# Editing a minibinder against Frankia acyl carrier protein

The target is acyl carrier protein from Frankia.

Target sequence: MVQERLQQIFREIFSDDDLVISDGMTAADVPGWDSLAHINLIYAVEREFSIQIADERLASFATVGDLREHIEELSGVH

Starting binder sequence: QYEEEVQEYKRNRGLFLYFKKLAEAGKVSEEAAEMVREVGEEIERRKEAGVSEMDTYLKTGPKIEDIHRLKQ

Here is the predicted structure of the unmutated complex.
């Protein structure tokens, strides 16, 4: 499931084994989600799901749900 | 290692392109926007001089990190 794998990535990037993601979550909801963490998150997602996220999309994910939907679109996994 | 340099290159490039988007949207300070312009000009000069994209972003990495520190 994309959501479970994405949640594990968030837990690793933000060093919070108890973090639970939801589609409405934003950077304001997650301590430490700055520009560096965002780029690290994007590239961790690329590695995990074996996808390439276009440069034009790096700043386009307003919520966790936006990112999840893009992953599903590119990978074909739900 | 080569893989470590590839990851550093991708991080630096991703950060710069991200800051460029924020600057274009007016979402950074004027100081940060000025640094984005300066770094962009240096990247362009290196590309015109035939420097590879990987070497360009590895060499400009410290300045890109300076933009990150200035972001408020």
């Amino acid at each position: 499931m994309v959501q479970e794998r994405l949640q594990q990535i968030f837990r690793e990037i933000f060093s919070d084994d108890d973090l639970v993601i939801s589609d409405g979550m934003t950077a304001a909801d997650v301590p430490g989600w700055d520009s560096l963490a965002h780029i690290n998150l994007i590239y961790a997602v690329e590695r995990e799901f074996s996808i390439q996220i276009a440069d034009e999309r790096l700043a386009s994910f307003a919520t966790v749900g936006d990112l999840r939907e893009h992953i599903e679109e590119l990978s074909g996994v739900h | 290692q080569y893989e470590e340099e590839v990851q550093e290159y991708k991080r630096n490039r991703g950060l710069f392109l991200y800051f460029k988007k924020l600057a274009e949207a007016g979402k950074v300070s004027e100081e940060a926007a000025e640094m984005v312009r300066e770094v962009g000009e240096e990247i362009e000069r290196r590309k015109e001089a035939g420097v590879s994209e990987m070497d360009t972003y590895l060499k400009t990495g410290p300045k890109i990190e300076d933009i990150h520190r200035l972001k408020q």

Nothing here was measured: all structures and binding effects are computational predictions.

## Variant 1: R13V

The starting binder is the first template, the best design so far on which edits are made. R13V replaces Arg13 in its first helix, which forms a salt bridge with target Asp55. With R13V, the predicted association with the target deteriorates sharply, and the template stays unchanged.

The variant cannot be placed reliably on the target. Valine is short and uncharged, so losing the salt bridge is a likely cause, and its branched shape also suits helices poorly.

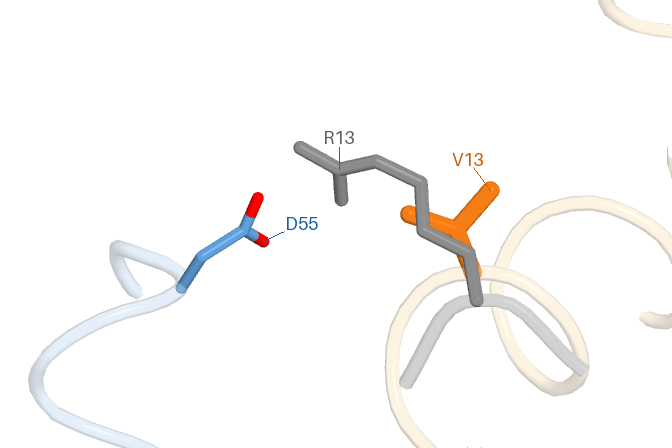
R13V beside target Asp55, with the old side chain in gray, the new one in orange and target residues in blue. Dashes in these pictures mark polar contacts in a single prediction; the text goes by what most predictions agree on, which may be fewer bonds.

## Variant 2: G14W

G14W replaces Gly14 in helix 1, which only grazes target Ile39, Tyr43 and Leu58. Incorporating G14W is predicted to reduce affinity, so glycine stays.

No dependable bound arrangement emerges. Glycine probably lets the helix approach the target closely, leaving too little room for tryptophan. Light contact need not mean there is a cavity to fill.

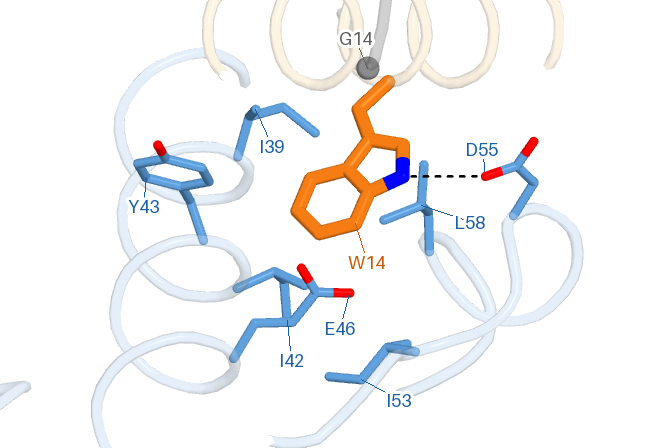
G14W among target residues including Ile39, Tyr43 and Leu58.

## Variant 3: K21Q

K21Q changes Lys21 in helix 1, which rests against target Ala59. Introducing K21Q is expected to raise binding greatly, and this variant becomes the template.

Gln21 hydrogen bonds to the target backbone at Asp55, Leu58 and Ala59, and packs against Glu56 and Ala59. Elsewhere, binder Gln72 gains contact with target Asp34. Glutamine's amide can both donate and accept hydrogen bonds, whereas lysine's amine only donates. That probably suits the backbone groups available where this target helix ends.

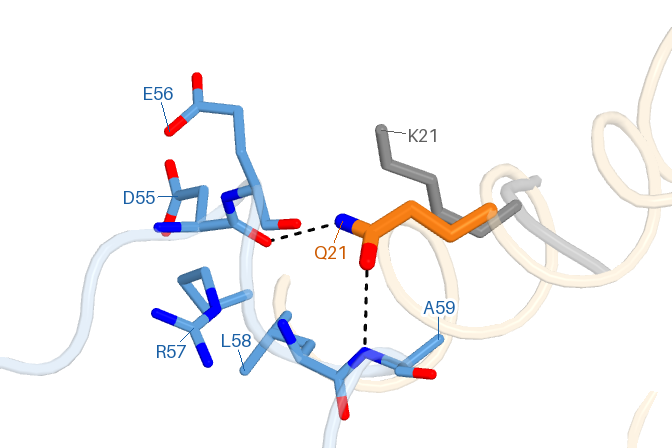
K21Q beside the target segment from Asp55 to Ala59.

## Variant 4: Q21H

Q21H replaces that glutamine, with its hydrogen bonds to the backbone of target Asp55, Leu58 and Ala59. For predicted binding, Q21H is very harmful, and the template keeps Gln21.

His21 retains the bond to Asp55 and the packing against Ala59 but loses the rest. Histidine can also donate and accept, yet its rigid ring presumably cannot reach the same partners. Geometry seems to matter as much as polarity.

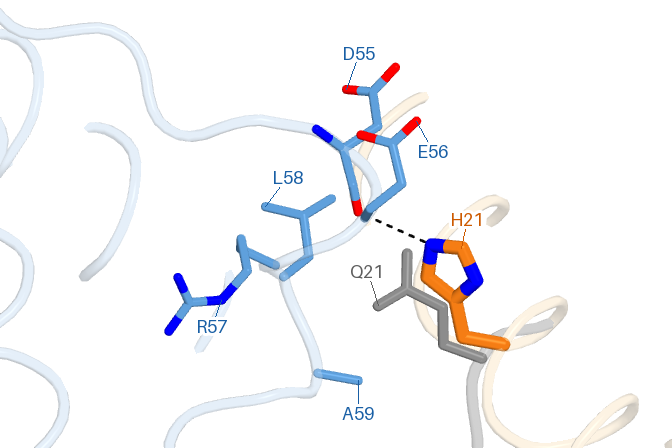
Q21H with target residues Asp55 through Ala59.

## Variant 5: F19K and H68T

F19K replaces Phe19 in helix 1, which lies against target Ser35. H68T replaces His68 in helix 3, which contacts target Asp34 and Leu36. Introducing both into the binder keeps its computed affinity about the same, and neither is carried forward.

Lys19 hydrogen bonds to Ser35, while Thr68 only brushes that serine. The new bond may offset the lost packing, or both changes may matter little. The paired edit cannot distinguish these readings.

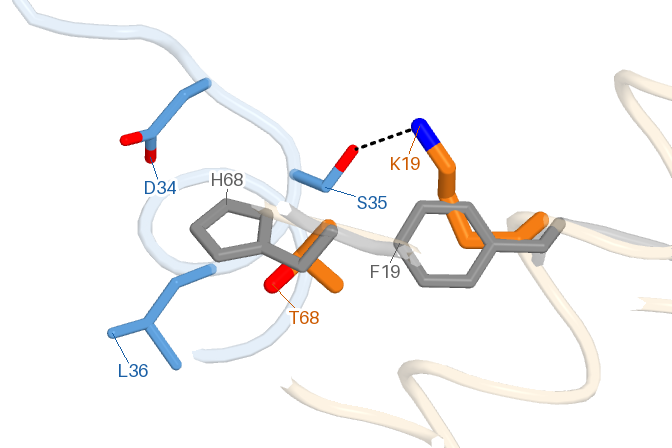
F19K and H68T near target Asp34, Ser35 and Leu36.

## Variant 6: Q72N

Q72N shortens the binder's last residue, Gln72, which sits just beyond helix 3 and touches target Asp34. Built from the template, this variant is predicted to be neither a stronger nor a weaker binder, so it is set aside.

Asn72 still touches Asp34 and adds hydrogen bonds to the backbone and side chain of target Ser35, which binder His68 now contacts too. Bonds at an exposed chain end may only repay the cost of displacing water and ordering a mobile residue.

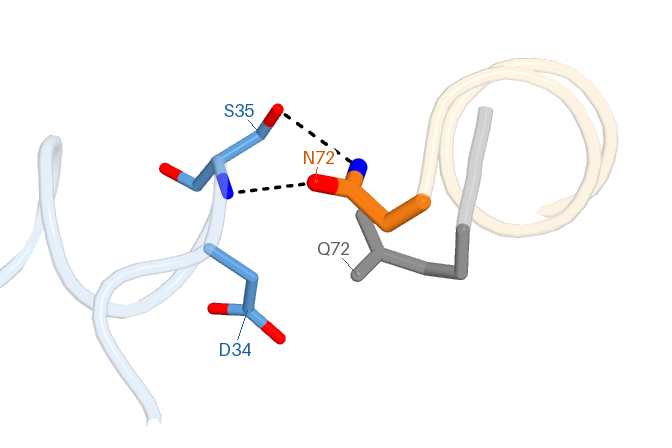
Q72N beside target Asp34 and Ser35.

## Variant 7: L15K

L15K replaces Leu15 in helix 1, which nestles against target Ser35, Leu36 and Ile39. With L15K, the modelled association deteriorates severely, and leucine is retained.

The prediction does not settle on a trustworthy complex. Leu36 and Ile39 form a nonpolar patch, where lysine would probably have to shed water without finding a partner for its charge.

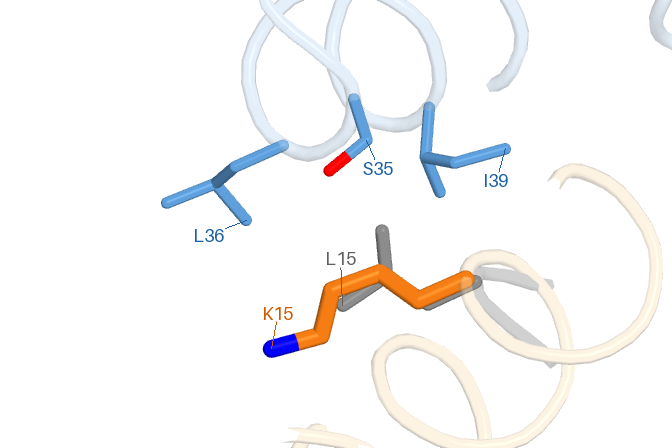
L15K with target Ser35, Leu36 and Ile39.

## Variant 8: L15A

L15A puts alanine in place of the same leucine, which contacts target Ser35, Leu36 and Ile39. Incorporating L15A is expected to reduce affinity greatly, and the template is unchanged.

Ala15 scarcely reaches Ile39. Binder Tyr18 also loses its contact with Ile39, and binder Gln72 leaves target Asp34. Together with L15K, this suggests that position 15 needs both nonpolar character and enough bulk to cover the patch.

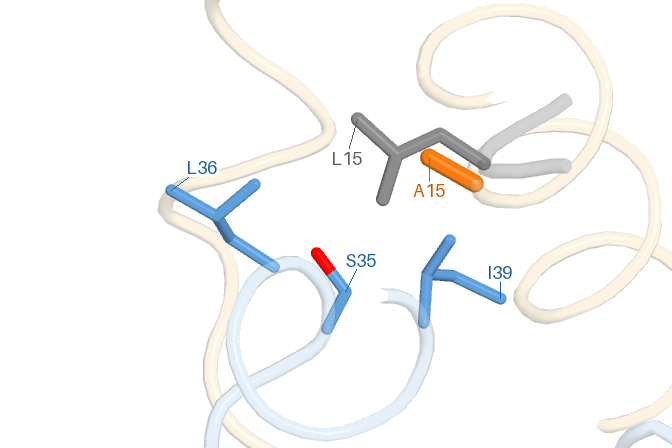
L15A with target Ser35, Leu36 and Ile39.

## Variant 9: L17Y

L17Y replaces Leu17 in helix 1, which leans on target Asp55. Introducing L17Y is predicted to lower binding steeply, so the edit is dropped.

Tyr17 still touches Asp55, and binder Lys10 gains packing against target Tyr43. However, binder Gln21 loses its bond to the backbone of target Leu58, while binder His68 and Gln72 part from target Leu36 and Asp34, respectively. The larger ring may shift the whole binder, so that the cost appears away from the edit.

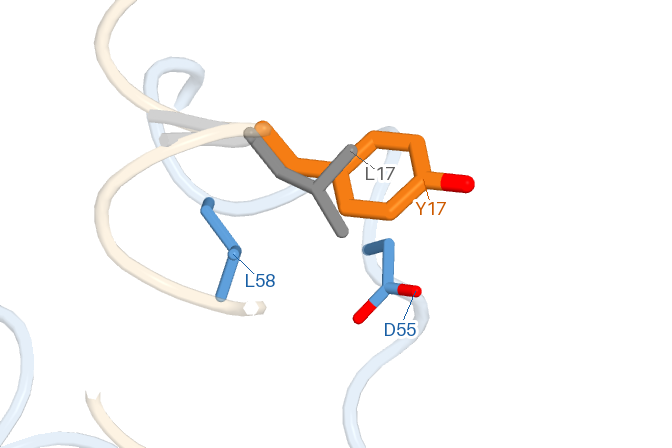
L17Y beside target Asp55 and Leu58.

## Variant 10: R11I

R11I replaces Arg11 in helix 1, which packs against target Leu36. For computed binding, R11I is beneficial, and the template now carries K21Q and R11I.

Ile11 sits against target Tyr43, although binder His68 loses target Leu36 and binder Gln72 loses target Asp34. The arginine made no salt bridge with the target, and a compact nonpolar side chain is plausibly a better partner for the aromatic ring.

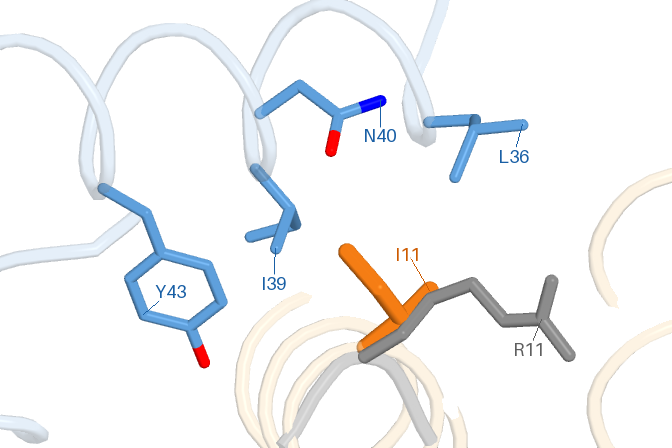
R11I among target Leu36, Ile39, Asn40 and Tyr43.

## Variant 11: Q72N

Q72N is now made on the updated template, where Gln72 has no lasting contact with the target. Introducing Q72N into this binder leaves its predicted affinity about where it was, and Gln72 stays.

Asn72 likewise finds no consistent partner, though binder His68 regains target Leu36. The hydrogen bonds of variant 6 are absent, suggesting that the chain end's contacts depend on the rest of the binder.

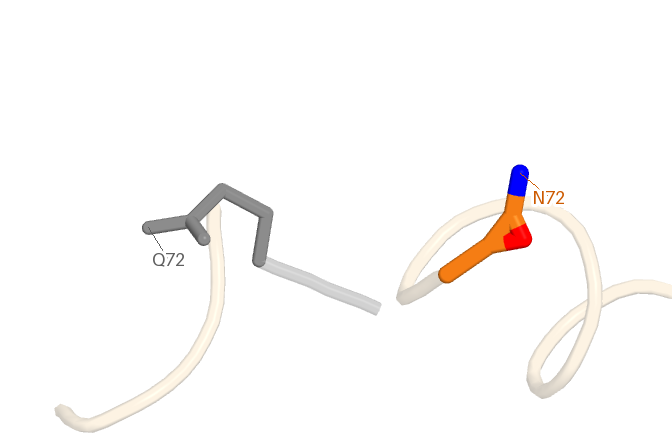
Q72N with the old binder overlaid on the new pose and no target residue near enough to draw.

## Variant 12: L17I

L17I swaps Leu17, which contacts target Asp55, for its isomer. The resulting variant is modelled as neither stronger nor weaker than the template, which keeps leucine.

Ile17 touches target Leu58 as well as Asp55, and binder Gln72 returns to target Asp34, without an evident benefit. Read alongside L17Y, this suggests that position 17 tolerates different branching better than a large aromatic ring.

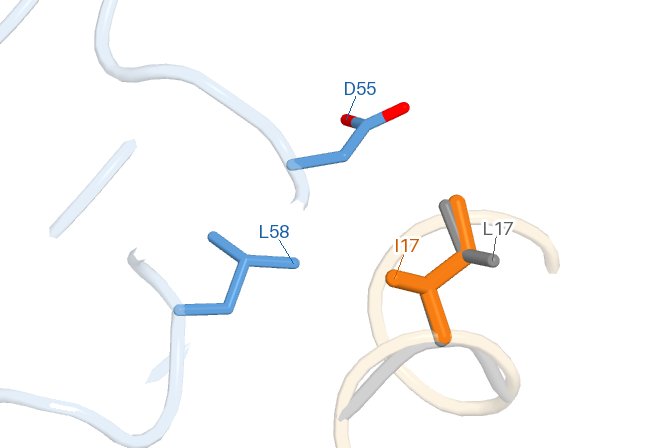
L17I beside target Asp55 and Leu58.

## Variant 13: Y18F

Y18F removes the hydroxyl from Tyr18 in helix 1, which lies among target Ser35, His38, Ile39, Leu58 and Ala59. With Y18F, the predicted association seems to hold, and the template retains tyrosine.

Phe18 contacts the same residues. The ring therefore probably does the work, with little contribution from the hydroxyl.

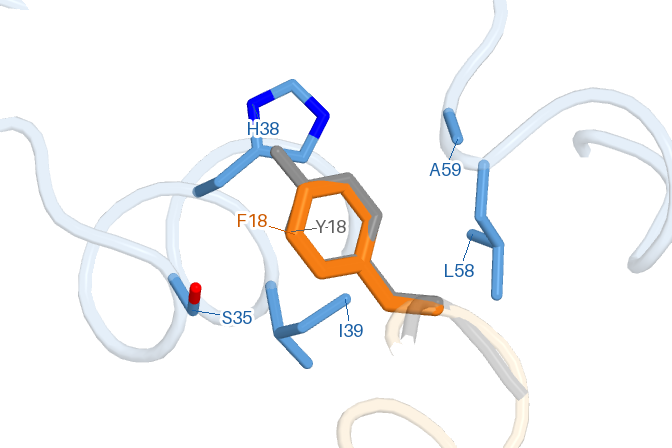
Y18F among target Ser35, His38, Ile39, Leu58 and Ala59.

## Variant 14: K71V and Q72N

K71V replaces Lys71 at the end of helix 3, which touches target Ser35, and Q72N replaces its neighbor, which has no stable target contact. Incorporating the pair is predicted to boost affinity, and both edits join the template.

Val71 makes only glancing contact with Ser35. Asn72 packs against target Asp34 and hydrogen bonds to the backbone and side chain of Ser35. Q72N alone was neutral on this template, so valine may help position the asparagine. Without K71V alone, however, an independent effect cannot be separated from cooperation.

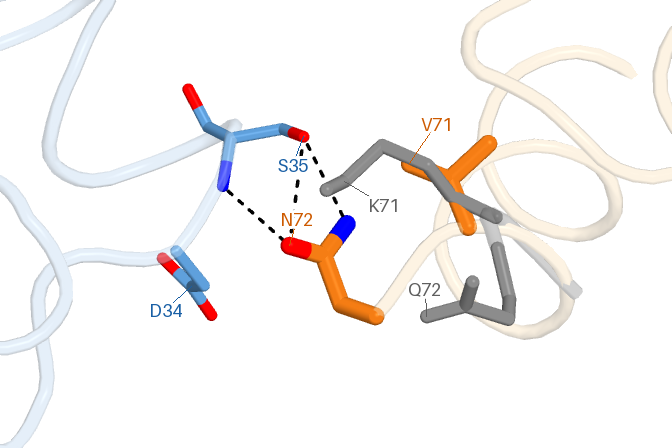
K71V and Q72N near target Asp34 and Ser35, with the old binder overlaid on the new pose.

## Variant 15: K10M and F19Q

K10M replaces Lys10, whose backbone hydrogen bonds to target Tyr43, and F19Q replaces Phe19, which rests on target Ser35. Both lie in helix 1. Introducing them is expected to lower binding, and neither is kept.

Met10 preserves the backbone bond and adds packing against Tyr43, while Gln19 has no persistent target contact. Losing Ser35 is a plausible cost, since Lys19 kept a contact there in the neutral variant 5, but either edit could be responsible.

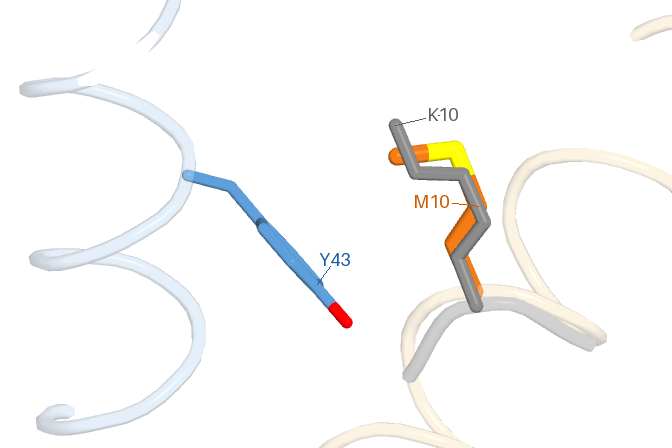
K10M beside target Tyr43.

## Variant 16: F19P

F19P changes only Phe19, the helix 1 residue resting on target Ser35. For modelled binding, F19P is very harmful, and the template stands.

Pro19 makes no steady contact with the target. Binder Leu15 loses target Ile39 and binder His68 loses Ser35, although binder Lys10 gains packing against target Tyr43. Proline lacks the backbone hydrogen that helical bonding needs, so it probably distorts the main binding helix.

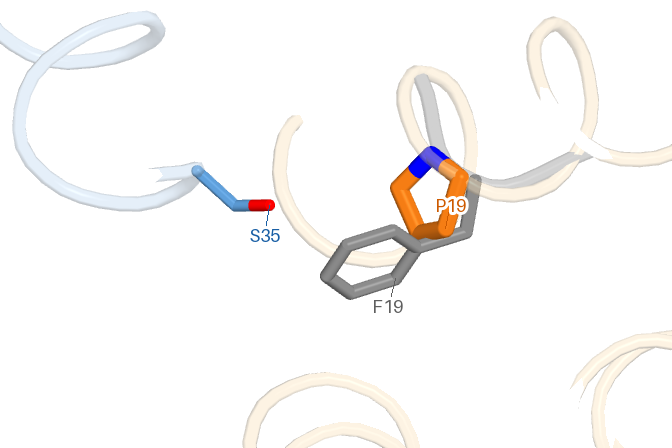
F19P beside target Ser35.

## The final design and what the target wants

The best design overall is variant 14, which carries R11I, K21Q, K71V and Q72N. It is predicted to bind far better than the start, and its interface is modelled with confidence.

Final sequence: QYEEEVQEYKINRGLFLYFKQLAEAGKVSEEAAEMVREVGEEIERRKEAGVSEMDTYLKTGPKIEDIHRLVN

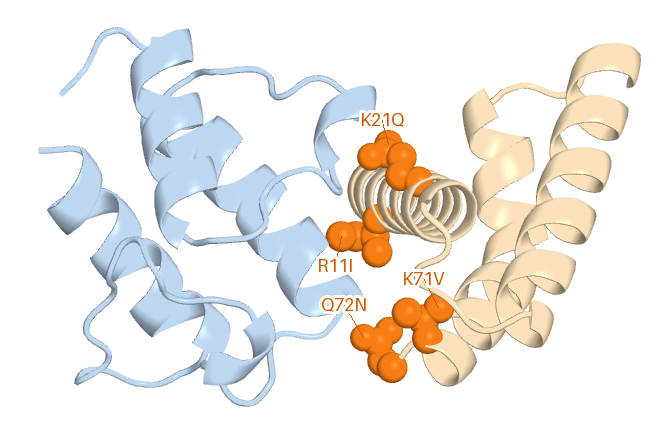
The final complex, with the target in pale blue, the binder in pale orange and side chains that differ from the start as orange spheres.

The predictions favor an unbroken first helix that presents nonpolar side chains to the target. Binder Ile11 meets target Leu36 and Tyr43, binder Leu15 covers target Leu36 and Ile39, and either tyrosine or phenylalanine at position 18 lies among target His38, Ile39 and Leu58. Glycine is preferred to tryptophan at position 14, and leucine or isoleucine suits position 17.

Around this core, they favor well-placed polar groups: arginine at position 13 to pair with target Asp55, and especially glutamine at position 21 to bond with the target backbone at Asp55, Leu58 and Ala59. Near target Asp34 and Ser35, binder Val71 and Asn72 are favored as a pair.

They disfavor valine at position 13, a charged or very small residue at 15, bulky rings at 14 or 17, proline at 19, and lysine or histidine at 21. Extra contacts alone do not reliably improve predicted binding, so each edit is best judged by its effect on the whole interface.